# Mutations in a minibinder against slr0729

The target was the thylakoid-associated protein slr0729 from Synechocystis sp.

Target sequence: MTSTTPEIEALAADIGEQIAIDVAKWNLFLAEAHLHIPLAERVYPLLEKDELGRAGVEAALKDLSVAIGGGKVNISLLDALSSTMVNRLLTLLEEYQSKNF

Starting binder sequence: SSELRERTEEFFYDLEDLMEEFEEEGGIDSGEIREVLERIDERIDEFSEEDRERLEKALEALFGLLENREETDDEEVYMEIMILRNMFEKILNN

Predicted structure:
């Protein structure tokens, strides 16, 4: 891992505050779901290697799991997020890369 | 197919209608939710294997919540209806 913990934590904070599983009355932001740091850890190498793209981001999202049905069923984070949130994540990562790389 | 896309749109809007009623009334009758889920379940085999597997998991989760409705927060039911709606949205956009 070429990044320090502060850089990953900064990206994770941005992810956790901007990406939510829902957007209506009952929002569950990724920080609240405790998925923001694991996601940041998986996508940060894409930024470092200049390999950022939808496919790589979707692969990172597929690699993370969300428990639903009272904990009895697992789906991928990719399946849990709306298309709008996936697009917002892509934009957030592009902006982060532009500012920090 | 055209027919599958139209049915997928129908399911998407059925789920959005449930979400709107949830927001408006702070909850929804379990029978109404179950009716929508059963219509989706009746047609599940029409989807690709990959889509079907994801939809089946979401349906299993929701049916399970409905069986234990008294022990389940409205927030969890709403979120999982929204997740199922998002799955249909993604199918429509592919």
């Amino acid at each position: 891992m070429t990044s320090t913990t502060p850089e990953i934590e900064a990206l994770a904070a941005d992810i956790g505050e901007q990406i939510a599983i829902d957007v209506a009355k009952w929002n569950l932001f990724l920080a609240e779901a405790h998925l923001h740091i694991p996601l940041a850890e998986r996508v940060y190498p894409l930024l470092e290697k200049d390999e950022l793209g939808r496919a790589g981001v979707e692969a990172a999202l597929k690699d993370l799991s969300v428990a639903i049905g009272g904990g009895k069923v697992n789906i991928s984070l990719l399946d849990a997020l709306s298309s709008t949130m996936v697009n917002r994540l892509l934009t957030l990562l592009e902006e982060y890369q532009s500012k920090n790389f | 197919s055209s027919e599958l896309r139209e049915r997928t749109e129908e399911f998407f809007y059925d789920l959005e209608d449930l979400m709107e009623e949830f927001e408006e009334e702070g909850g929804i009758d379990s029978g109404e939710i179950r009716e929508v889920l059963e219509r989706i379940d009746e047609r599940i085999d029409e989807f690709s294997e990959e889509d079907r597997e994801r939809l089946e998991k979401a349906l299993e989760a929701l049916f399970g919540l409905l069986e234990n409705r008294e022990e389940t927060d409205d927030e969890e039911v709403y979120m999982e209806i929204m997740i199922l709606r998002n799955m249909f949205e993604k199918i429509l956009n592919n």

All structures and binding changes described here were computed, not measured.

## R54E/E75P

Binder Arg54, in helix 3, formed a salt bridge with target Asp79, while Glu75, in helix 4, lay against target Trp26. The predicted verdict on mutating both was much worse.

No reliable binding arrangement emerged. Glutamate may have repelled Asp79, and proline may have distorted helix 4, but their effects could not be separated.

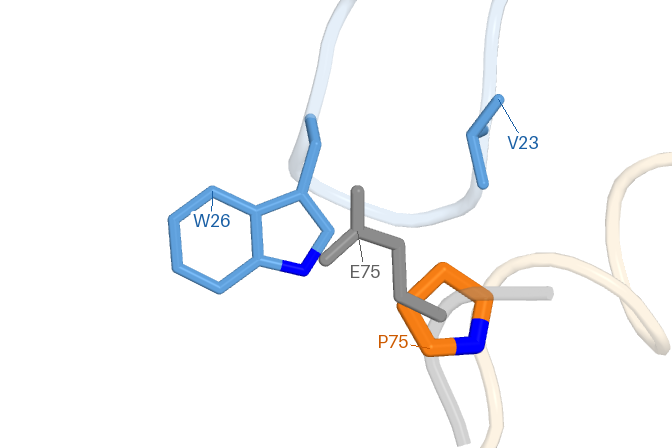
E75P near target Val23 and Trp26, with the old side chain gray, the new one orange and target residues blue. Each close-up shows one of several predicted models, with close polar atoms joined by dashes; only those that persist from model to model count as bonds in the text.

## E75R

This mutation reversed the charge of binder Glu75, beside target Trp26. Predicted affinity turned out essentially unchanged, and the parent sequence was retained.

Arginine still rested on Trp26, suggesting that this contact needed no negative charge. Hydrogen bonds appeared elsewhere, to target Lys25, Ala80 and Ser83, without evident benefit.

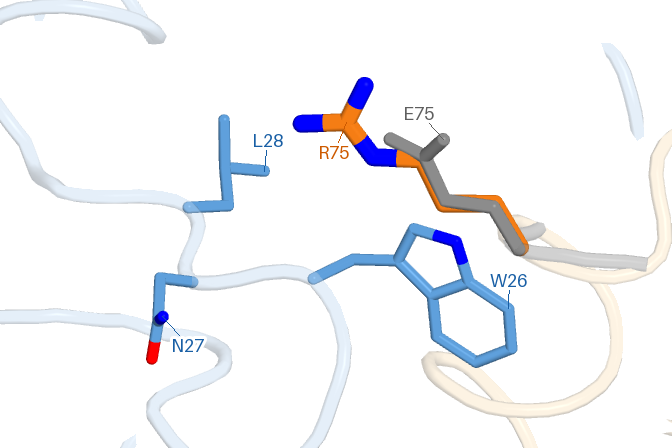
E75R with target Trp26, Asn27 and Leu28.

## I83M

Binder Ile83, in helix 4, nestled against target Ile21, Ile75 and Ala80. With methionine swapped in, the modelled variant bound much like the parent sequence, which stayed in place.

Methionine kept these partners and reached target Ile68, while binder Lys57 lost its packing. The flexible chain probably adapted to this nonpolar site without improving the overall fit.

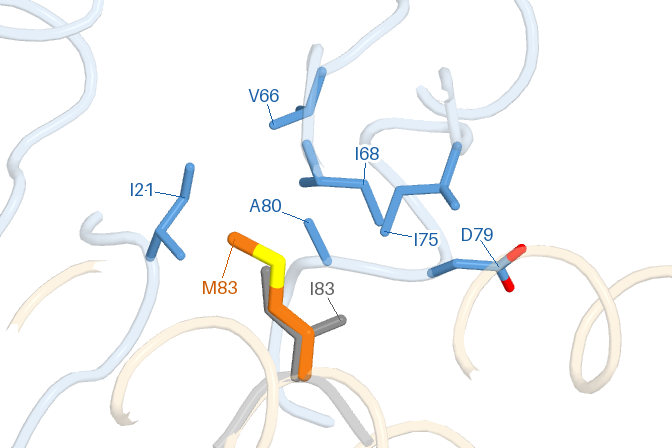
I83M among target Ile21, Val66, Ile68, Ile75, Asp79 and Ala80.

## E60D/Y78L

Binder Glu60, in helix 3, touched target Val73, and Tyr78, in helix 4, met target Ala24 and Trp26. The prediction placed the double variant behind the parent sequence.

Its contacts could not be assigned confidently. Both replacements were smaller and may have fallen short of their partners, although either alone could have been responsible.

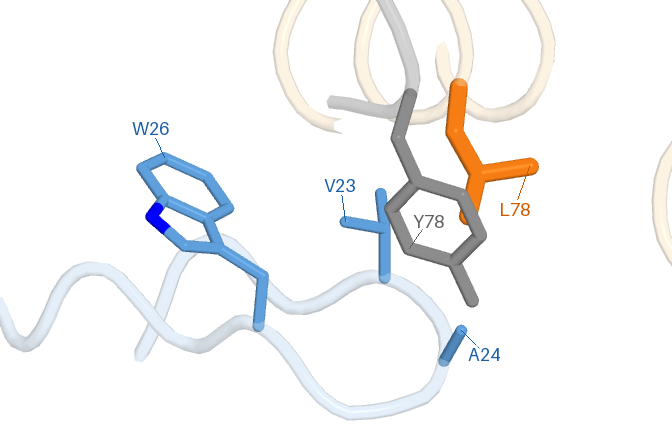
Y78L with target Val23, Ala24 and Trp26.

## E75K

Lysine replaced binder Glu75 where it leaned on target Trp26. The substitution was about neutral for predicted affinity and was not kept.

Like arginine, lysine preserved the tryptophan contact, plausibly through its methylene groups. A new salt bridge between binder Glu50 and target Lys62 brought no apparent advantage.

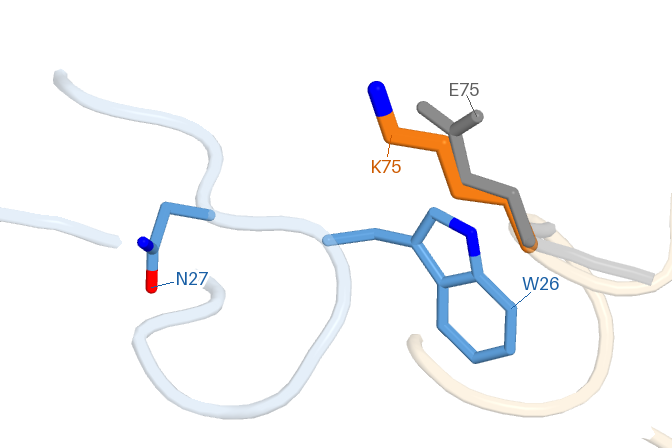
E75K with target Trp26 and Asn27.

## R54K/K57I

In binder helix 3, Arg54 paired with target Asp79, and Lys57 lay across the target's strand residues Val73 and Ile75. In a word, the computed effect was neutral, leaving the parent sequence unchanged.

Lys54 maintained the salt bridge, but Ile57 only grazed the strand, and binder Glu60 and Ala61 lost their packing against Val73. New hydrogen bonds to target Ala80 and Ser83 may have offset these losses.

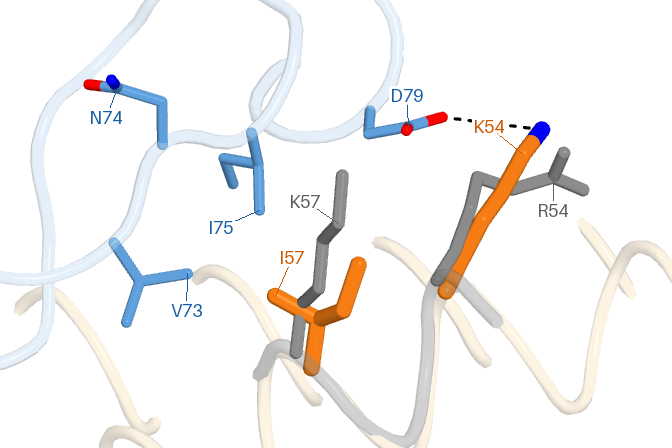
R54K/K57I with target Val73, Asn74, Ile75 and Asp79.

## M79I/E80D

In binder helix 4, Met79 contacted target Ile21, while Glu80 touched target Ile68 and hydrogen-bonded to the backbone of target Gly69. Predicted affinity after both mutations was higher, and this variant became the parent sequence.

Ile79 now met target Leu28, and the shorter Asp80 kept the Gly69 bond. Binder Asn86 and Glu89 gained hydrogen bonds to target Ala80 and Ser83, though these had also appeared in neutral variants. More compact side chains may have seated the helix better, but neither mutation was examined alone.

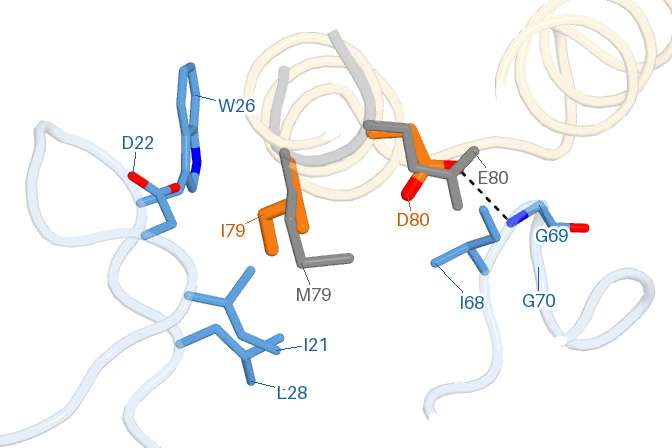
M79I/E80D with target Ile21, Asp22, Trp26, Leu28, Ile68, Gly69 and Gly70.

## M87K

In the new parent sequence, Met87 of binder helix 4 rested against target Ile75. With lysine in its place, the design ended up a far weaker binder in the prediction.

The complex could not be modelled with confidence. A likely cause was the cost of stripping water from a charged group beside a hydrophobic side chain, even with target Asp79 nearby.

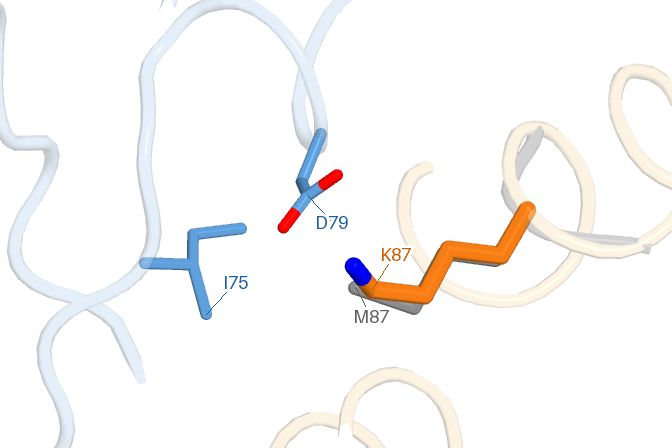
M87K with target Ile75 and Asp79.

## R54K

Binder Arg54, the salt-bridge partner of target Asp79, was now mutated alone. The variant came out ahead in the prediction, and Lys54 was carried forward.

Lysine preserved the bridge. Elsewhere, binder Arg85 paired with target Asp22, and the backbone of binder Glu23 hydrogen-bonded to target Lys25. The smaller cation may have allowed a favorable adjustment that, in the earlier double variant, was masked by K57I or unavailable without M79I/E80D.

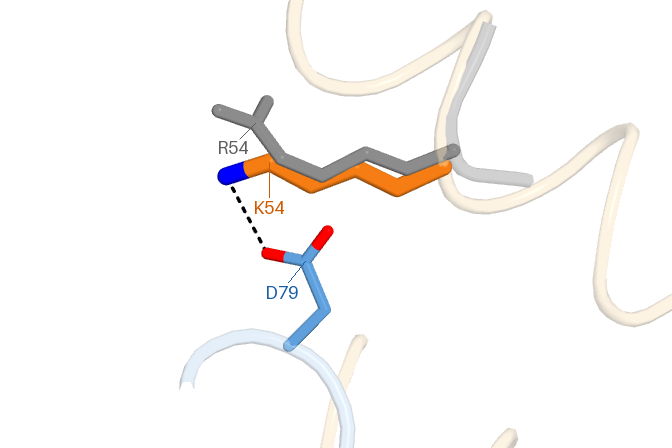
R54K with target Asp79.

## E21R

Binder Glu21, in helix 1, had no persistent contact with the target. Reversing its charge had little effect on predicted affinity, so the parent sequence stood.

Arginine found no steady partner either, which probably explained the tolerance. Nearby contacts shifted, with binder Met82 taking over from Phe22 against target Trp26.

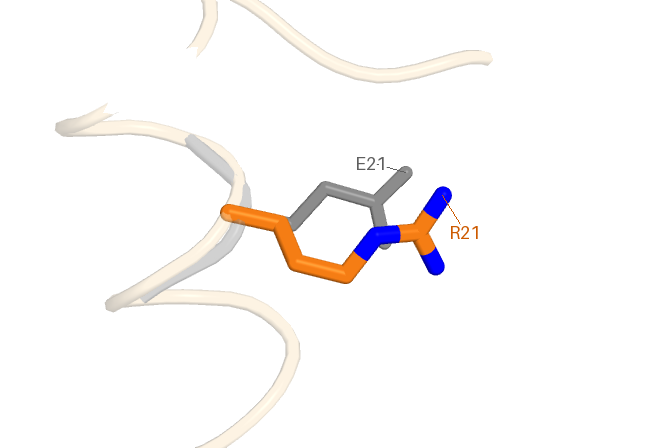
E21R, with the old binder laid onto the new pose and no target residue close enough to draw.

## E75I

Binder Glu75, still against target Trp26, was exchanged for a branched, nonpolar residue. The predicted result, in a word, was better, and the mutation joined the parent sequence.

The new isoleucine made no lasting target contact. Binder Phe22 and Tyr78 also lost their packing on Trp26, and the hydrogen bond to target Lys25 disappeared. These contacts did not explain the improvement.

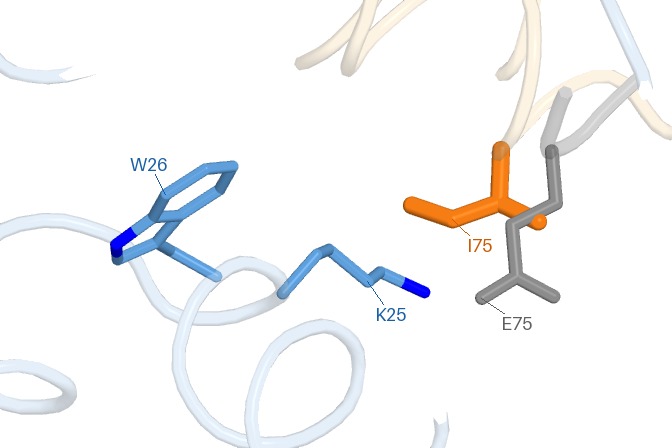
E75I with target Lys25 and Trp26.

## M87I

By this stage, binder Met87 only brushed target Ile75 and Asp79. Computed affinity with isoleucine turned out about the same, and methionine was retained.

Ile87 made only glancing contact with Asp79, and binder Glu89 and Lys90 lost some interactions. Set beside M87K, this suggested that the site accepted another nonpolar shape more readily than a positive charge.

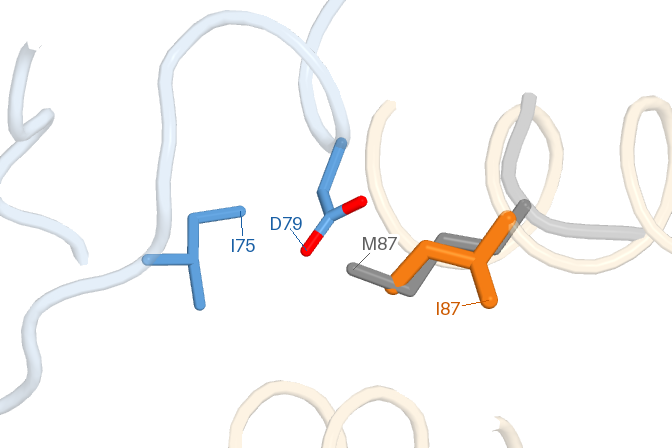
M87I with target Ile75 and Asp79.

## M19L

Binder Met19, in helix 1, lacked a steady partner on the target. With leucine swapped in, the variant was expected to bind like the parent sequence and was not adopted.

Leucine likewise made no stable contact. A conservative exchange outside the interface probably left recognition undisturbed.

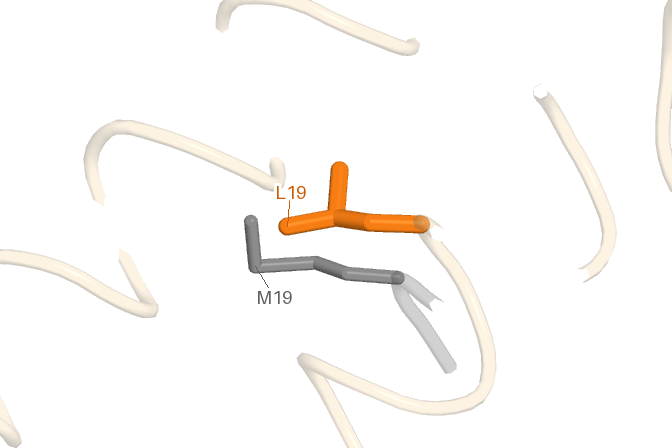
M19L, with no target residue near enough to be shown.

## A61W

The methyl group of binder Ala61, in helix 3, sat against target Ile68 and Val73. The tryptophan variant fell far behind the parent sequence in predicted binding.

No dependable complex was obtained. Although the surroundings were hydrophobic, the indole ring probably needed more room than existed between the binder helix and the target strands.

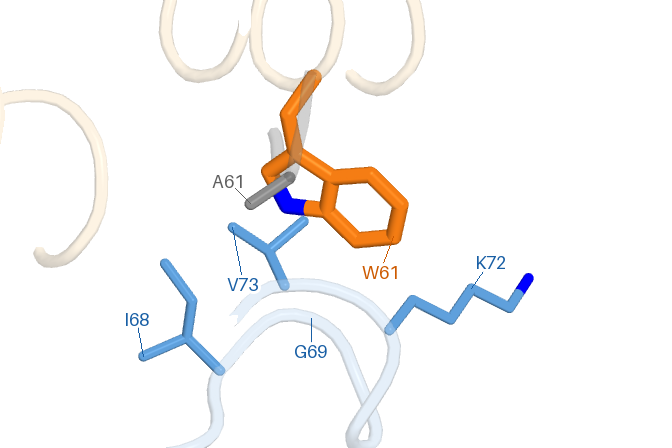
A61W with target Ile68, Gly69, Lys72 and Val73.

## I83F

Binder Ile83 now lay against target Trp26 and Ala80. Substituting phenylalanine sharply reduced predicted affinity.

The binder could no longer be placed with confidence. Since flexible methionine had been tolerated, albeit in an earlier parent sequence, the rigid, broad ring was the likely difficulty.

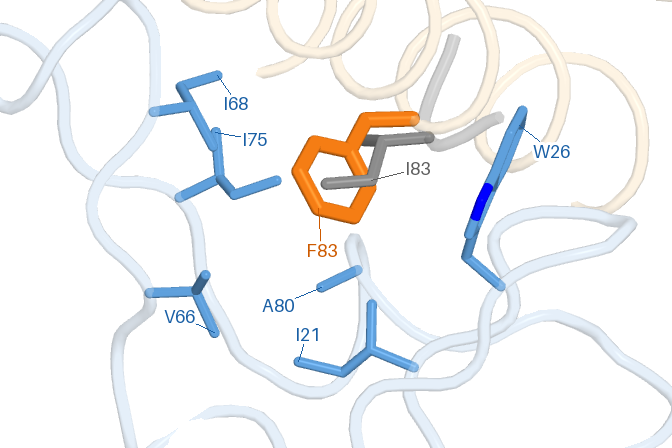
I83F among target Ile21, Trp26, Val66, Ile68, Ile75 and Ala80.

## The resulting design: R54K/E75I/M79I/E80D

The best design was predicted to bind far better than the starting sequence, with moderate confidence in its modelled interface.

Final binder sequence: SSELRERTEEFFYDLEDLMEEFEEEGGIDSGEIREVLERIDERIDEFSEEDREKLEKALEALFGLLENREETDDIEVYIDIMILRNMFEKILNN

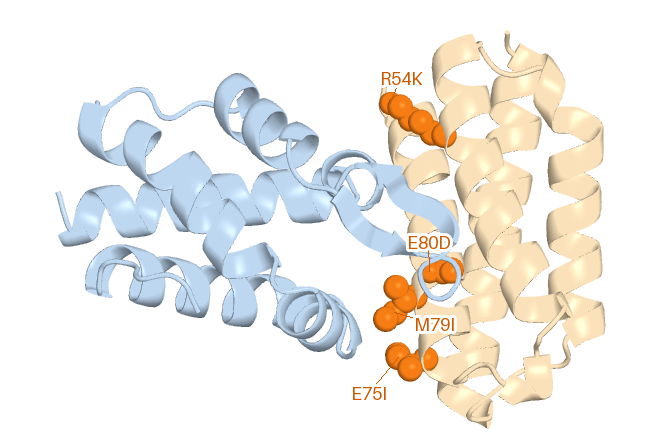
The final complex, with the target pale blue, the binder pale orange and the R54K/E75I/M79I/E80D side chains as orange spheres.

## What the predictions favored

Binder helices 3 and 4 carried the interface. On helix 3, the predictions favored a cation at position 54, preferably lysine, opposite target Asp79. The long chains of Lys57 and Glu60 and the small Ala61 together covered target Ile68, Val73 and Ile75, while Leu65 lay against target Gly69.

On helix 4, the favored design placed nonpolar Ile79 against target Phe29, Met82 against target Trp26, and Ile83 against both Trp26 and target Ala80. Polar side chains engaged the target backbone: binder Asp80 at Gly69, Asn86 at Ala80, Glu89 at Ser83, and Lys90 at Leu78, Asp79 and Leu81. Ile79 and Asp80 were supported only as a pair, and isoleucine was preferred at binder position 75 despite lacking a steady contact. The roles of binder positions 65, 82, 86, 89 and 90 rested on modelled contacts alone.

The predictions disfavored large aromatic rings at binder positions 61 and 83, lysine at 87, and the combinations R54E/E75P and E60D/Y78L. The target's hydrophobic surface appeared to reward well-fitted aliphatic side chains, flanked by polar groups able to reach its backbone, over added bulk.